The site on ribonuclease H posed a mixed chemical problem: its strands and adjoining loops placed glycines and hydrophobic side chains among charged groups, all of which a helical partner had to accommodate. The effects reported here are the expectations of a structure prediction model, and actual binding may differ.

Target sequence: MDKVEIFADGACKGNPGTGGWGALLVADGKEKELFGGERNTTNNRMELKAVIEALTALTRPCEVIVFTDSQYVQKGISEWIHGWKARGWKTAAREPVKNVDLWQALDAAQERHKIEWRWVKGIPATSATNAPTSSPIAASPR

Starting 65-residue minibinder: MSEFEKFFESLDEEGKKMLEKILSLAEELIEAIKSGDKEKAKALYAIIRAKMVIFLGVIKMQKNQ

Predicted structure:
């Protein structure tokens, strides 16, 4: 039925700095490009924004495959969000979740759709065995 | 200022990092093509397109008030 592929990315020149986000939505052989820019932002915020804006552009519930190379989005969706929601959007150390405004928006947007996440690695290591356990950060995000 | 001059002058260290990321993904795309991995190649191609749009857009924003 309504099946959509979303390819999303965000980046910032400087961190913080001038950033941008972009998404390519592909459905039934048709493409739609979305993009935006923001001064005084961060890489992580732009990576979240890209996915949020792409999902929000869908006018009805869809089956969605979301592709991103963002390790921040990957860790949040795969590991952190469950604990955050259980703790009322606090980290394990009971600190406020960074970028909580965007994480809450993303959580709400993903609840409207059936989402499969596909993590695209862009690191120097080969694609074989790039498991999440190779993350440079082992603790909860701050 | 020409579009090329805006591009050239924006290649400070942070701009180079953005471009280097795109080039790294392009290398992965070539490898996926050589190995016949069409699904990985499709995903890499689409992400590279998004990154190019972002890179060029950010450069424009820095040169415009």
């Amino acid at each position: 039925m309504d099946k959509v592929e979303i390819f999303a990315d965000g980046a910032c020149k400087g961190n913080p700095g001038t950033g941008g986000w972009g998404a390519l939505l592909v459905a039934d052989g048709k493409e739609k490009e979305l993009f935006g820019g923001e001064r005084n932002t961060t890489n992580n915020r732009m990576e979240l924004k890209a996915v949020i804006e792409a999902l929000t552009a869908l006018t009805r519930p869809c089956e969605v495959i979301v592709f991103t190379d963002s390790q921040y989005v990957q860790k949040g969706i795969s590991e952190w969000i469950h604990g955050w929601k259980a703790r009322g959007w606090k980290t394990a150390a009971r600190e406020p979740v960074k970028n909580v405004d965007l994480w809450q928006a993303l959580d709400a947007a993903q609840e409207r759709h059936k989402i499969e996440w596909r993590w695209v690695k862009g690191i120097p290591a080969t694609s074989a065995t790039n498991a999440p356990t190779s993350s440079p950060i082992a603790a909860s995000p701050r | 200022m020409s579009e090329f001059e805006k591009f050239f002058e924006s290649l400070d260290e942070e701009g180079k990092k953005m471009l280097e990321k795109i080039l790294s993904l392009a290398e992965e795309l070539i490898e996926a093509i050589k190995s016949g991995d069409k699904e990985k190649a499709k995903a890499l191609y689409a992400i590279i397109r998004a990154k190019m749009v972002i890179f060029l857009g950010v450069i424009k924003m820095q040169k415009n008030q």

The binder laid its third helix across the target's strands, while its second helix and the preceding loop approached target K13. Each variant carried one binder mutation and was compared with the baseline, the best design up to that point.

I47E was predicted to destabilize the complex and was not kept. The isoleucine, in helix 3, had packed against target F7, whereas the glutamate lay near target D69. Exchanging a hydrophobic contact for neighbouring negative charges probably explained the result, although the binder also lost contacts with target K13, G14 and F67.

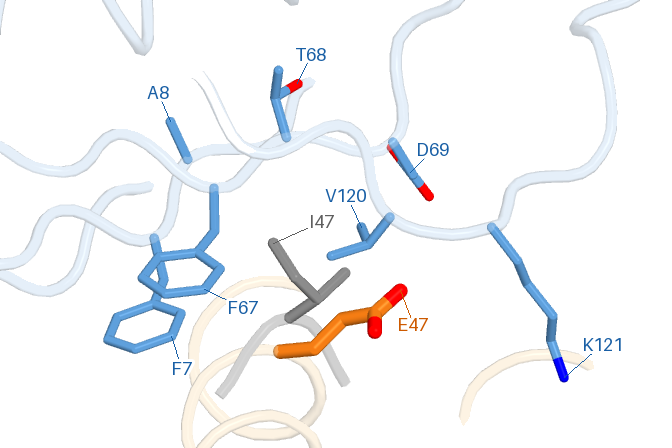
I47E near target F7, F67 and D69, with the old side chain in gray, the new one in orange and target residues in blue. Throughout, dashed lines are the polar contacts of just the one model drawn; the discussion ignores those that don't recur across predictions.

For D12E, the prediction was a less stable complex, and the aspartate stayed. This loop residue had formed a salt bridge with target K13. Glutamate preserves the charge with a longer reach, but the variant could not be placed reliably on the target, leaving the cause uncertain.

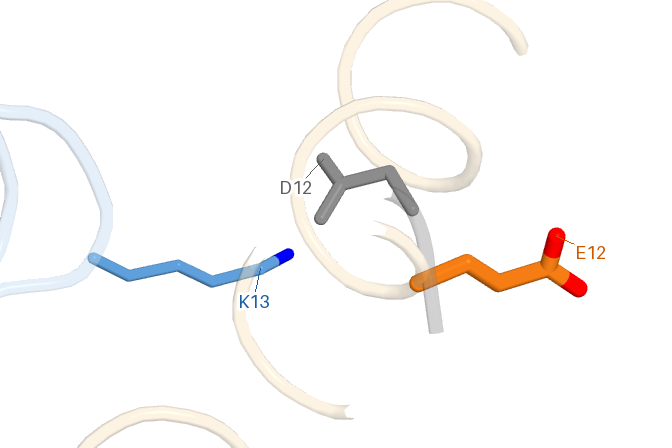
D12E beside target K13, with the variant overlaid on the earlier design's pose.

A46G was predicted to stabilize the complex greatly and became the baseline. The alanine had rested against target F7; the glycine only grazed target F7 and L24. Elsewhere, binder K42 gained packing against target E5 and F7, and binder E28 against target I123, while binder I47 left F7 and some contacts with target K13 and G14 disappeared. Glycine usually costs helix stability, but removing the methyl group may have let helix 3 settle more favorably on the strands.

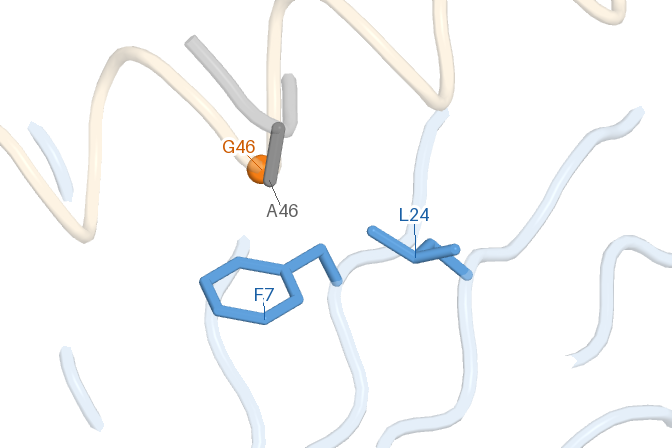
A46G opposite target F7 and L24.

I54F brought a large predicted destabilization and was discarded. The isoleucine, in helix 3, had packed against target D9, G10, G20, W21 and G22. Phenylalanine kept G20 and W21 and reached A11, but lost the others. This glycine-rich patch exposes the target's backbone, and a rigid ring was probably too bulky to lie snugly against it.

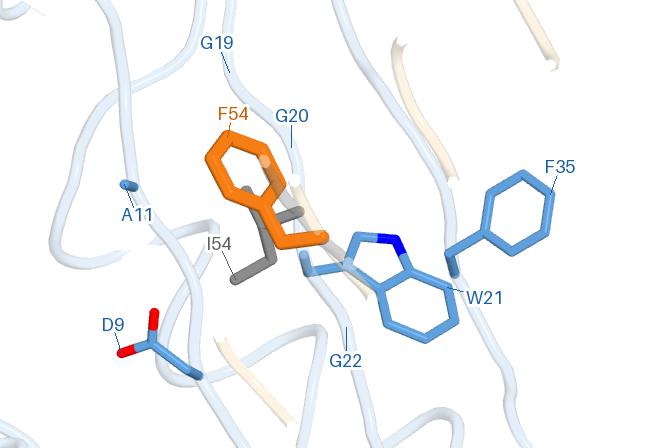
I54F over target D9, A11, G20, W21 and G22.

R49E was predicted to weaken the complex, so arginine was retained. Both side chains packed against target L24 from helix 3, but arginine also formed salt bridges with target E31 and E33. Glutamate gave these up and put its own negative charge near E33, presumably turning attraction into repulsion.

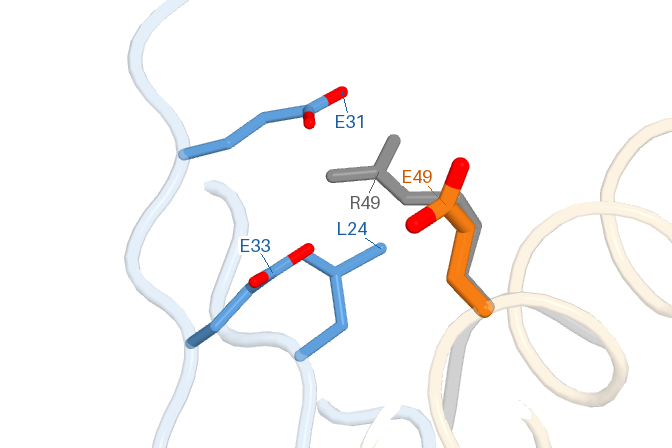
R49E beside target L24, E31 and E33.

With K42Q, predicted stability fell, and the baseline stood. The lysine, in helix 3, had packed against target E5 and F7 and formed a salt bridge with E5. Glutamine offered only a hydrogen bond to E5, suggesting that a shorter, neutral donor could not replace the lysine's charge and aliphatic stem.

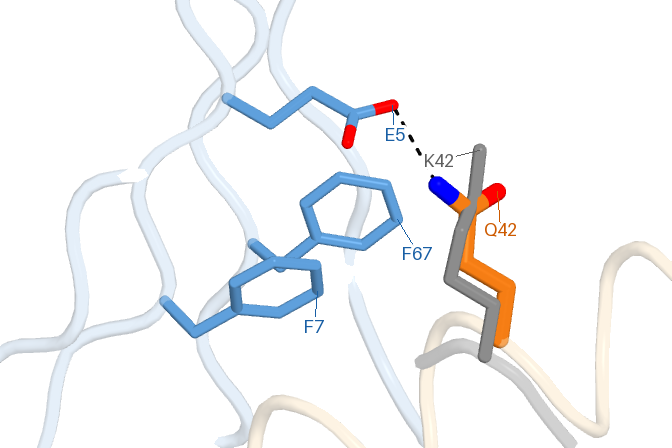
K42Q near target E5, F7 and F67.

G46W was predicted to destabilize the complex severely and was set aside. Where glycine had made little contact, tryptophan packed against target F7, L24, V26 and E31. However, the packing of binder K42 and E28 that had appeared with A46G was lost. Together with the alanine result, this suggested that bulk here shifted the helix out of its preferred position, outweighing any local gain.

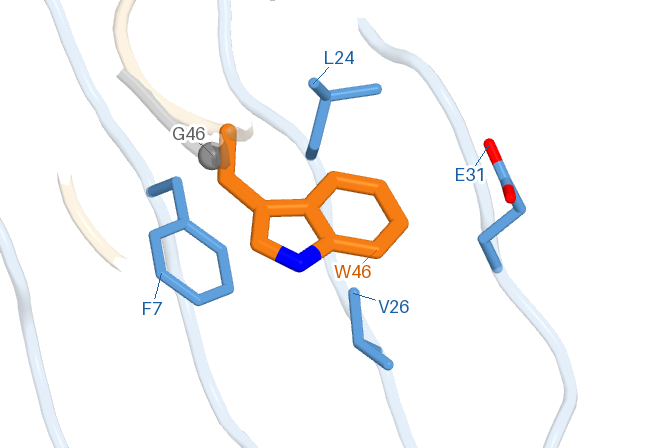
G46W among target F7, L24, V26 and E31.

E28M left predicted stability essentially unchanged and was not adopted. The glutamate, in helix 2, had packed against target I123 and hydrogen-bonded to its backbone. Methionine kept only the packing, so the hydrogen bond was apparently dispensable or offset by a more hydrophobic contact.

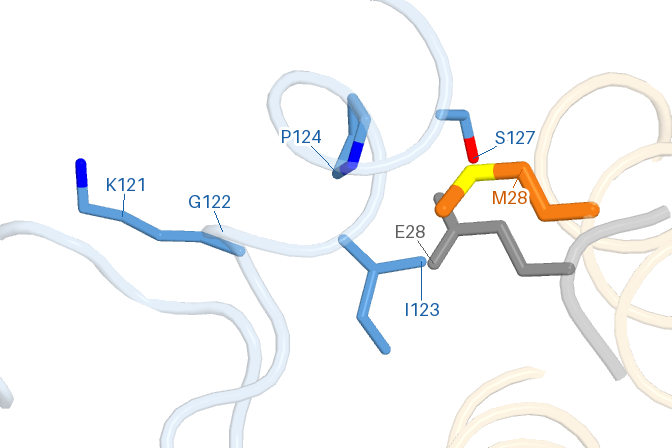
E28M beside the target loop containing G122, I123 and P124.

A43M was likewise neutral in the prediction, and alanine remained. Both residues packed against target F67 and V120 from helix 3. The longer side chain seemed to be accommodated, but found no new partner.

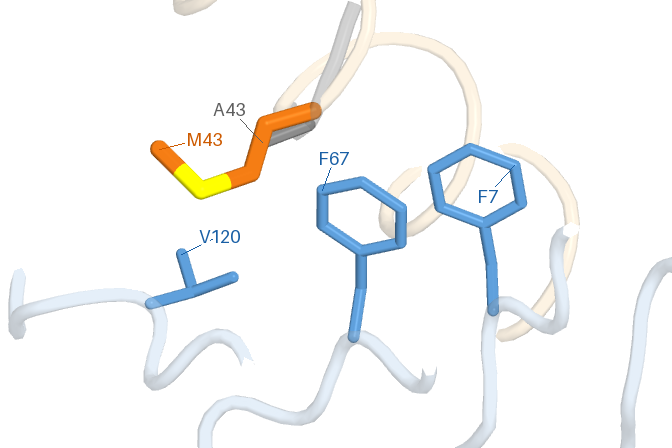
A43M near target F7, F67 and V120.

K51M caused a large drop in predicted stability and was rejected. Methionine preserved this helix 3 residue's packing against target D9 but could not form the lysine's salt bridges with target D9 and D69. Binder K21 took up both acids instead, while binder A43 and I47 lost contact with target V120. A positive charge supplied from elsewhere thus appeared to be a poor substitute for one at position 51.

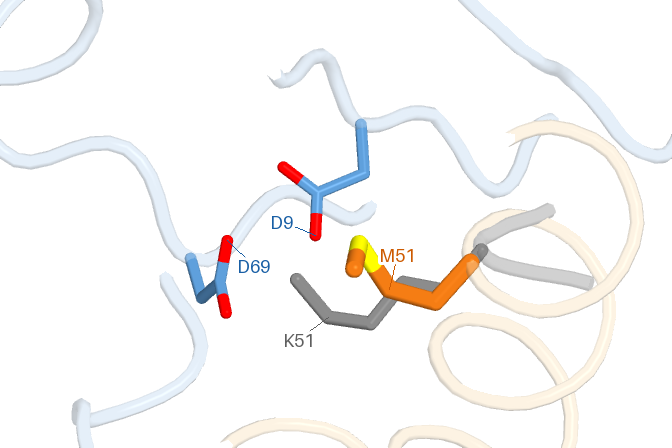
K51M facing target D9 and D69.

L44Y was predicted to make the complex less stable, and leucine was kept. Tyrosine packed against target V120, which the helix 3 leucine had only brushed, while binder M61 lost contact with target G37. The ring may have nudged the helix, but the contacts gave no clear explanation.

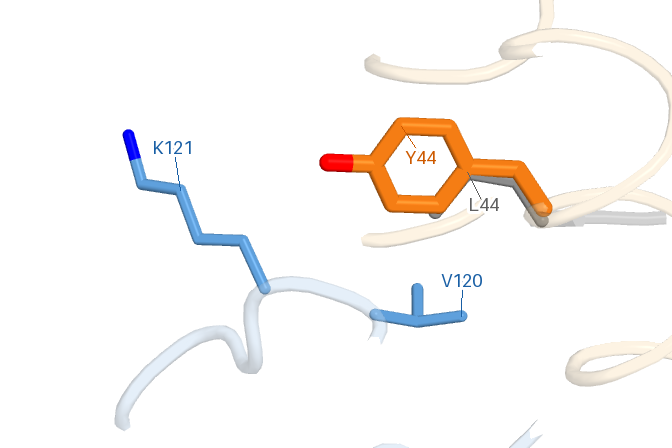
L44Y next to target V120 and K121.

I54V was predicted to stabilize the complex and joined A46G in the baseline. Valine kept the packing against target D9, G20 and W21, exchanging G10 and G22 for A11. Binder A50 and M61 gained contacts with target F7 and T18, respectively, although binder K42 left F7. Valine was therefore favored over isoleucine, and isoleucine over phenylalanine, consistent with a smaller side chain seating the helix better on this patch.

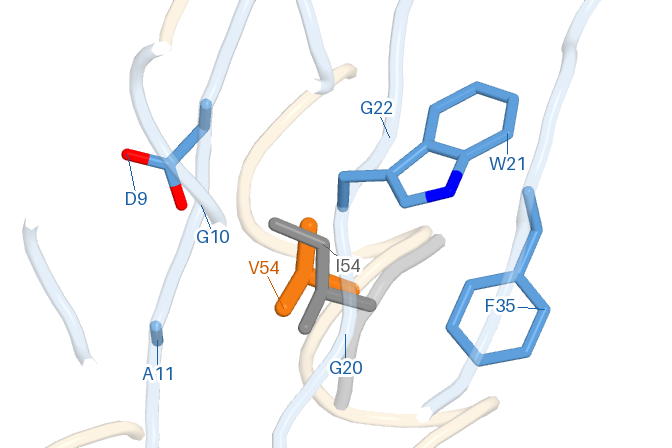
I54V over target D9, A11, G20 and W21.

G15N made no appreciable difference to predicted stability and was not carried forward. Glycine and asparagine alike only skimmed target K13 from helix 2, and the added amide found no evident partner.

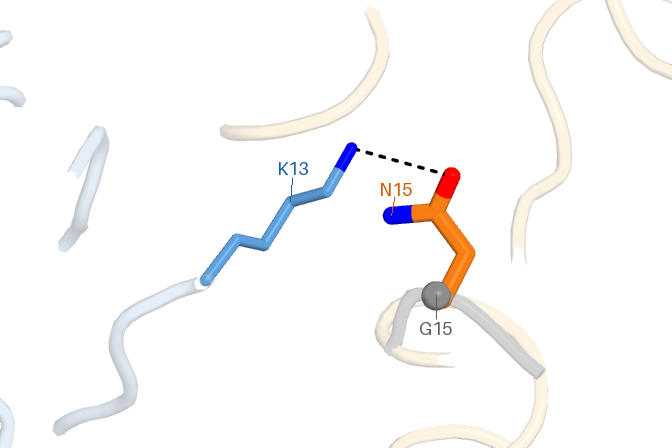
G15N near target K13.

The prediction for V58I was about level with the baseline, which kept its valine. Isoleucine maintained the packing against target K13 and G19 and extended it to G20, and binder S10 regained a backbone hydrogen bond to target K13. This part of helix 3 seemed to have room for the extra carbon without benefiting from it.

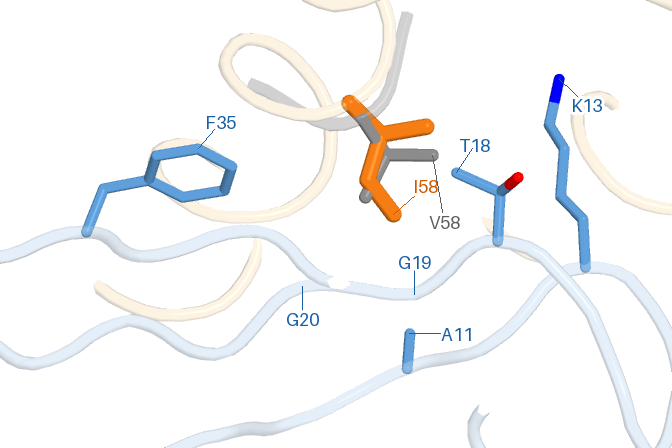
V58I beside target K13, G19 and G20.

V53I neither stabilized nor destabilized the modelled complex noticeably, so valine stayed. Both branched side chains packed against target E33 and F35 from helix 3, suggesting that valine already supplied the useful contact.

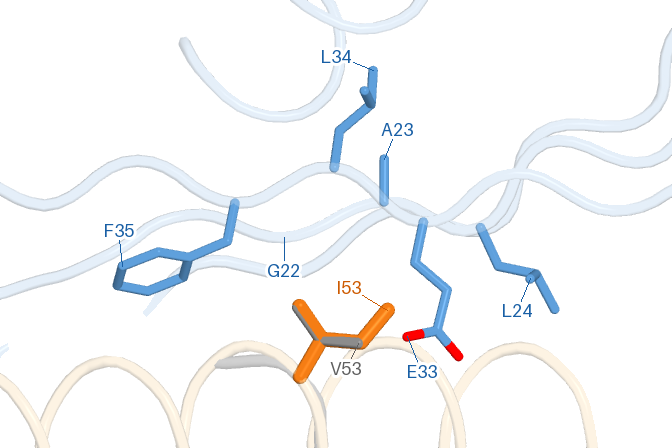
V53I against target E33 and F35.

With K17V, predicted stability again held steady, and the mutation was not retained. Neither residue made a persistent target contact from this helix 2 position, which probably explained the indifference to charge.

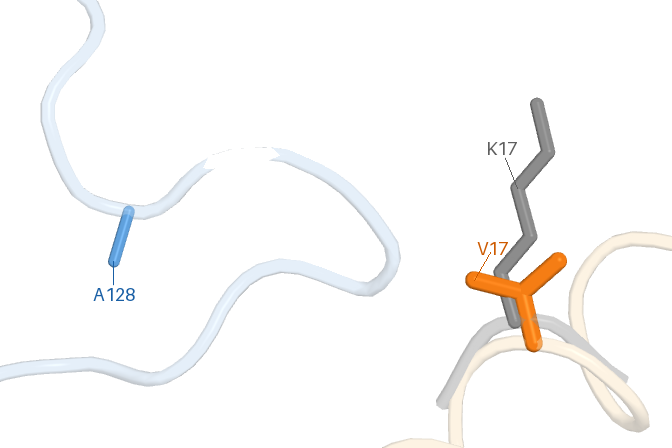
K17V shown with target A128.

E28Q had little predicted effect and left the baseline in place. Glutamine lost both the hydrogen bond and the packing with target I123, and only lightly touched target K121 and G122. Taken with E28M, this implied that the contact between position 28 and this loop contributed little.

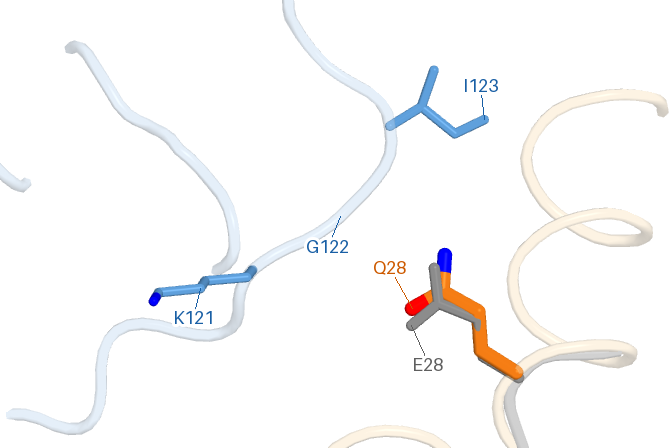
E28Q beside target K121, G122 and I123.

E14D gave a complex of similar predicted stability and was not adopted. The shorter acid still packed against target K13 from helix 2, but the hydrogen bond to the backbone of target G14 disappeared, as did the packing of binder M18 against K13. These peripheral contacts appeared to be expendable.

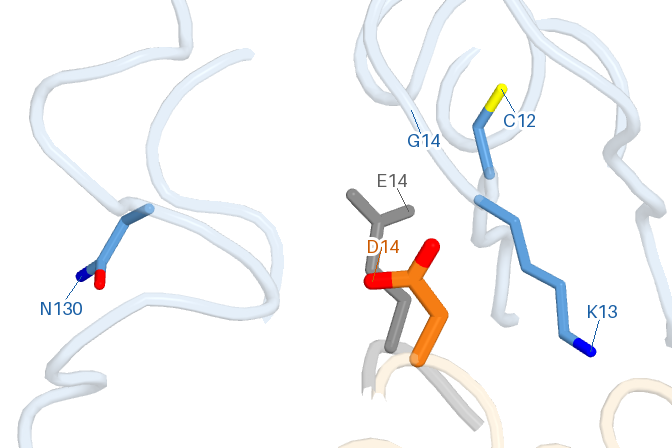
E14D near target K13 and G14.

The best design overall was A46G+I54V, which was predicted to form a far more stable complex than the starting binder, with a confidently modelled interface.

Final sequence: MSEFEKFFESLDEEGKKMLEKILSLAEELIEAIKSGDKEKAKALYGIIRAKMVVFLGVIKMQKNQ

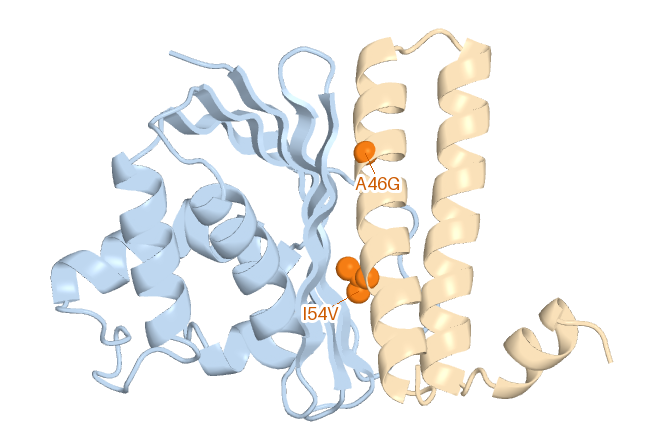
The whole final complex, with the target in pale blue, the binder in pale orange and the mutated positions as orange spheres.

Overall, the predictions favored an interface carried by binder helix 3, with small residues where it lay against the strands: glycine at 46, opposite target F7 and L24, and valine at 54, over target D9, A11, G20 and W21. They also favored positive side chains facing the target's acids, with binder K42 paired to E5, R49 to E31 and E33, and K51 to D9 and D69. Hydrophobic packing completed the modelled interface, placing binder A43 and I47 against target F67 and V120, binder A50 against target F7, binder V53 and M61 against target F35, and binder V58 against target K13 and G19. Positions 43, 53 and 58 tolerated somewhat larger hydrophobic residues, and the tested changes in helix 2 mattered little. The predictions disfavored aromatic bulk at binder positions 44, 46 and 54, acids at 47 and 49, neutral replacements for K42 and K51 and, less certainly, a longer acid at 12.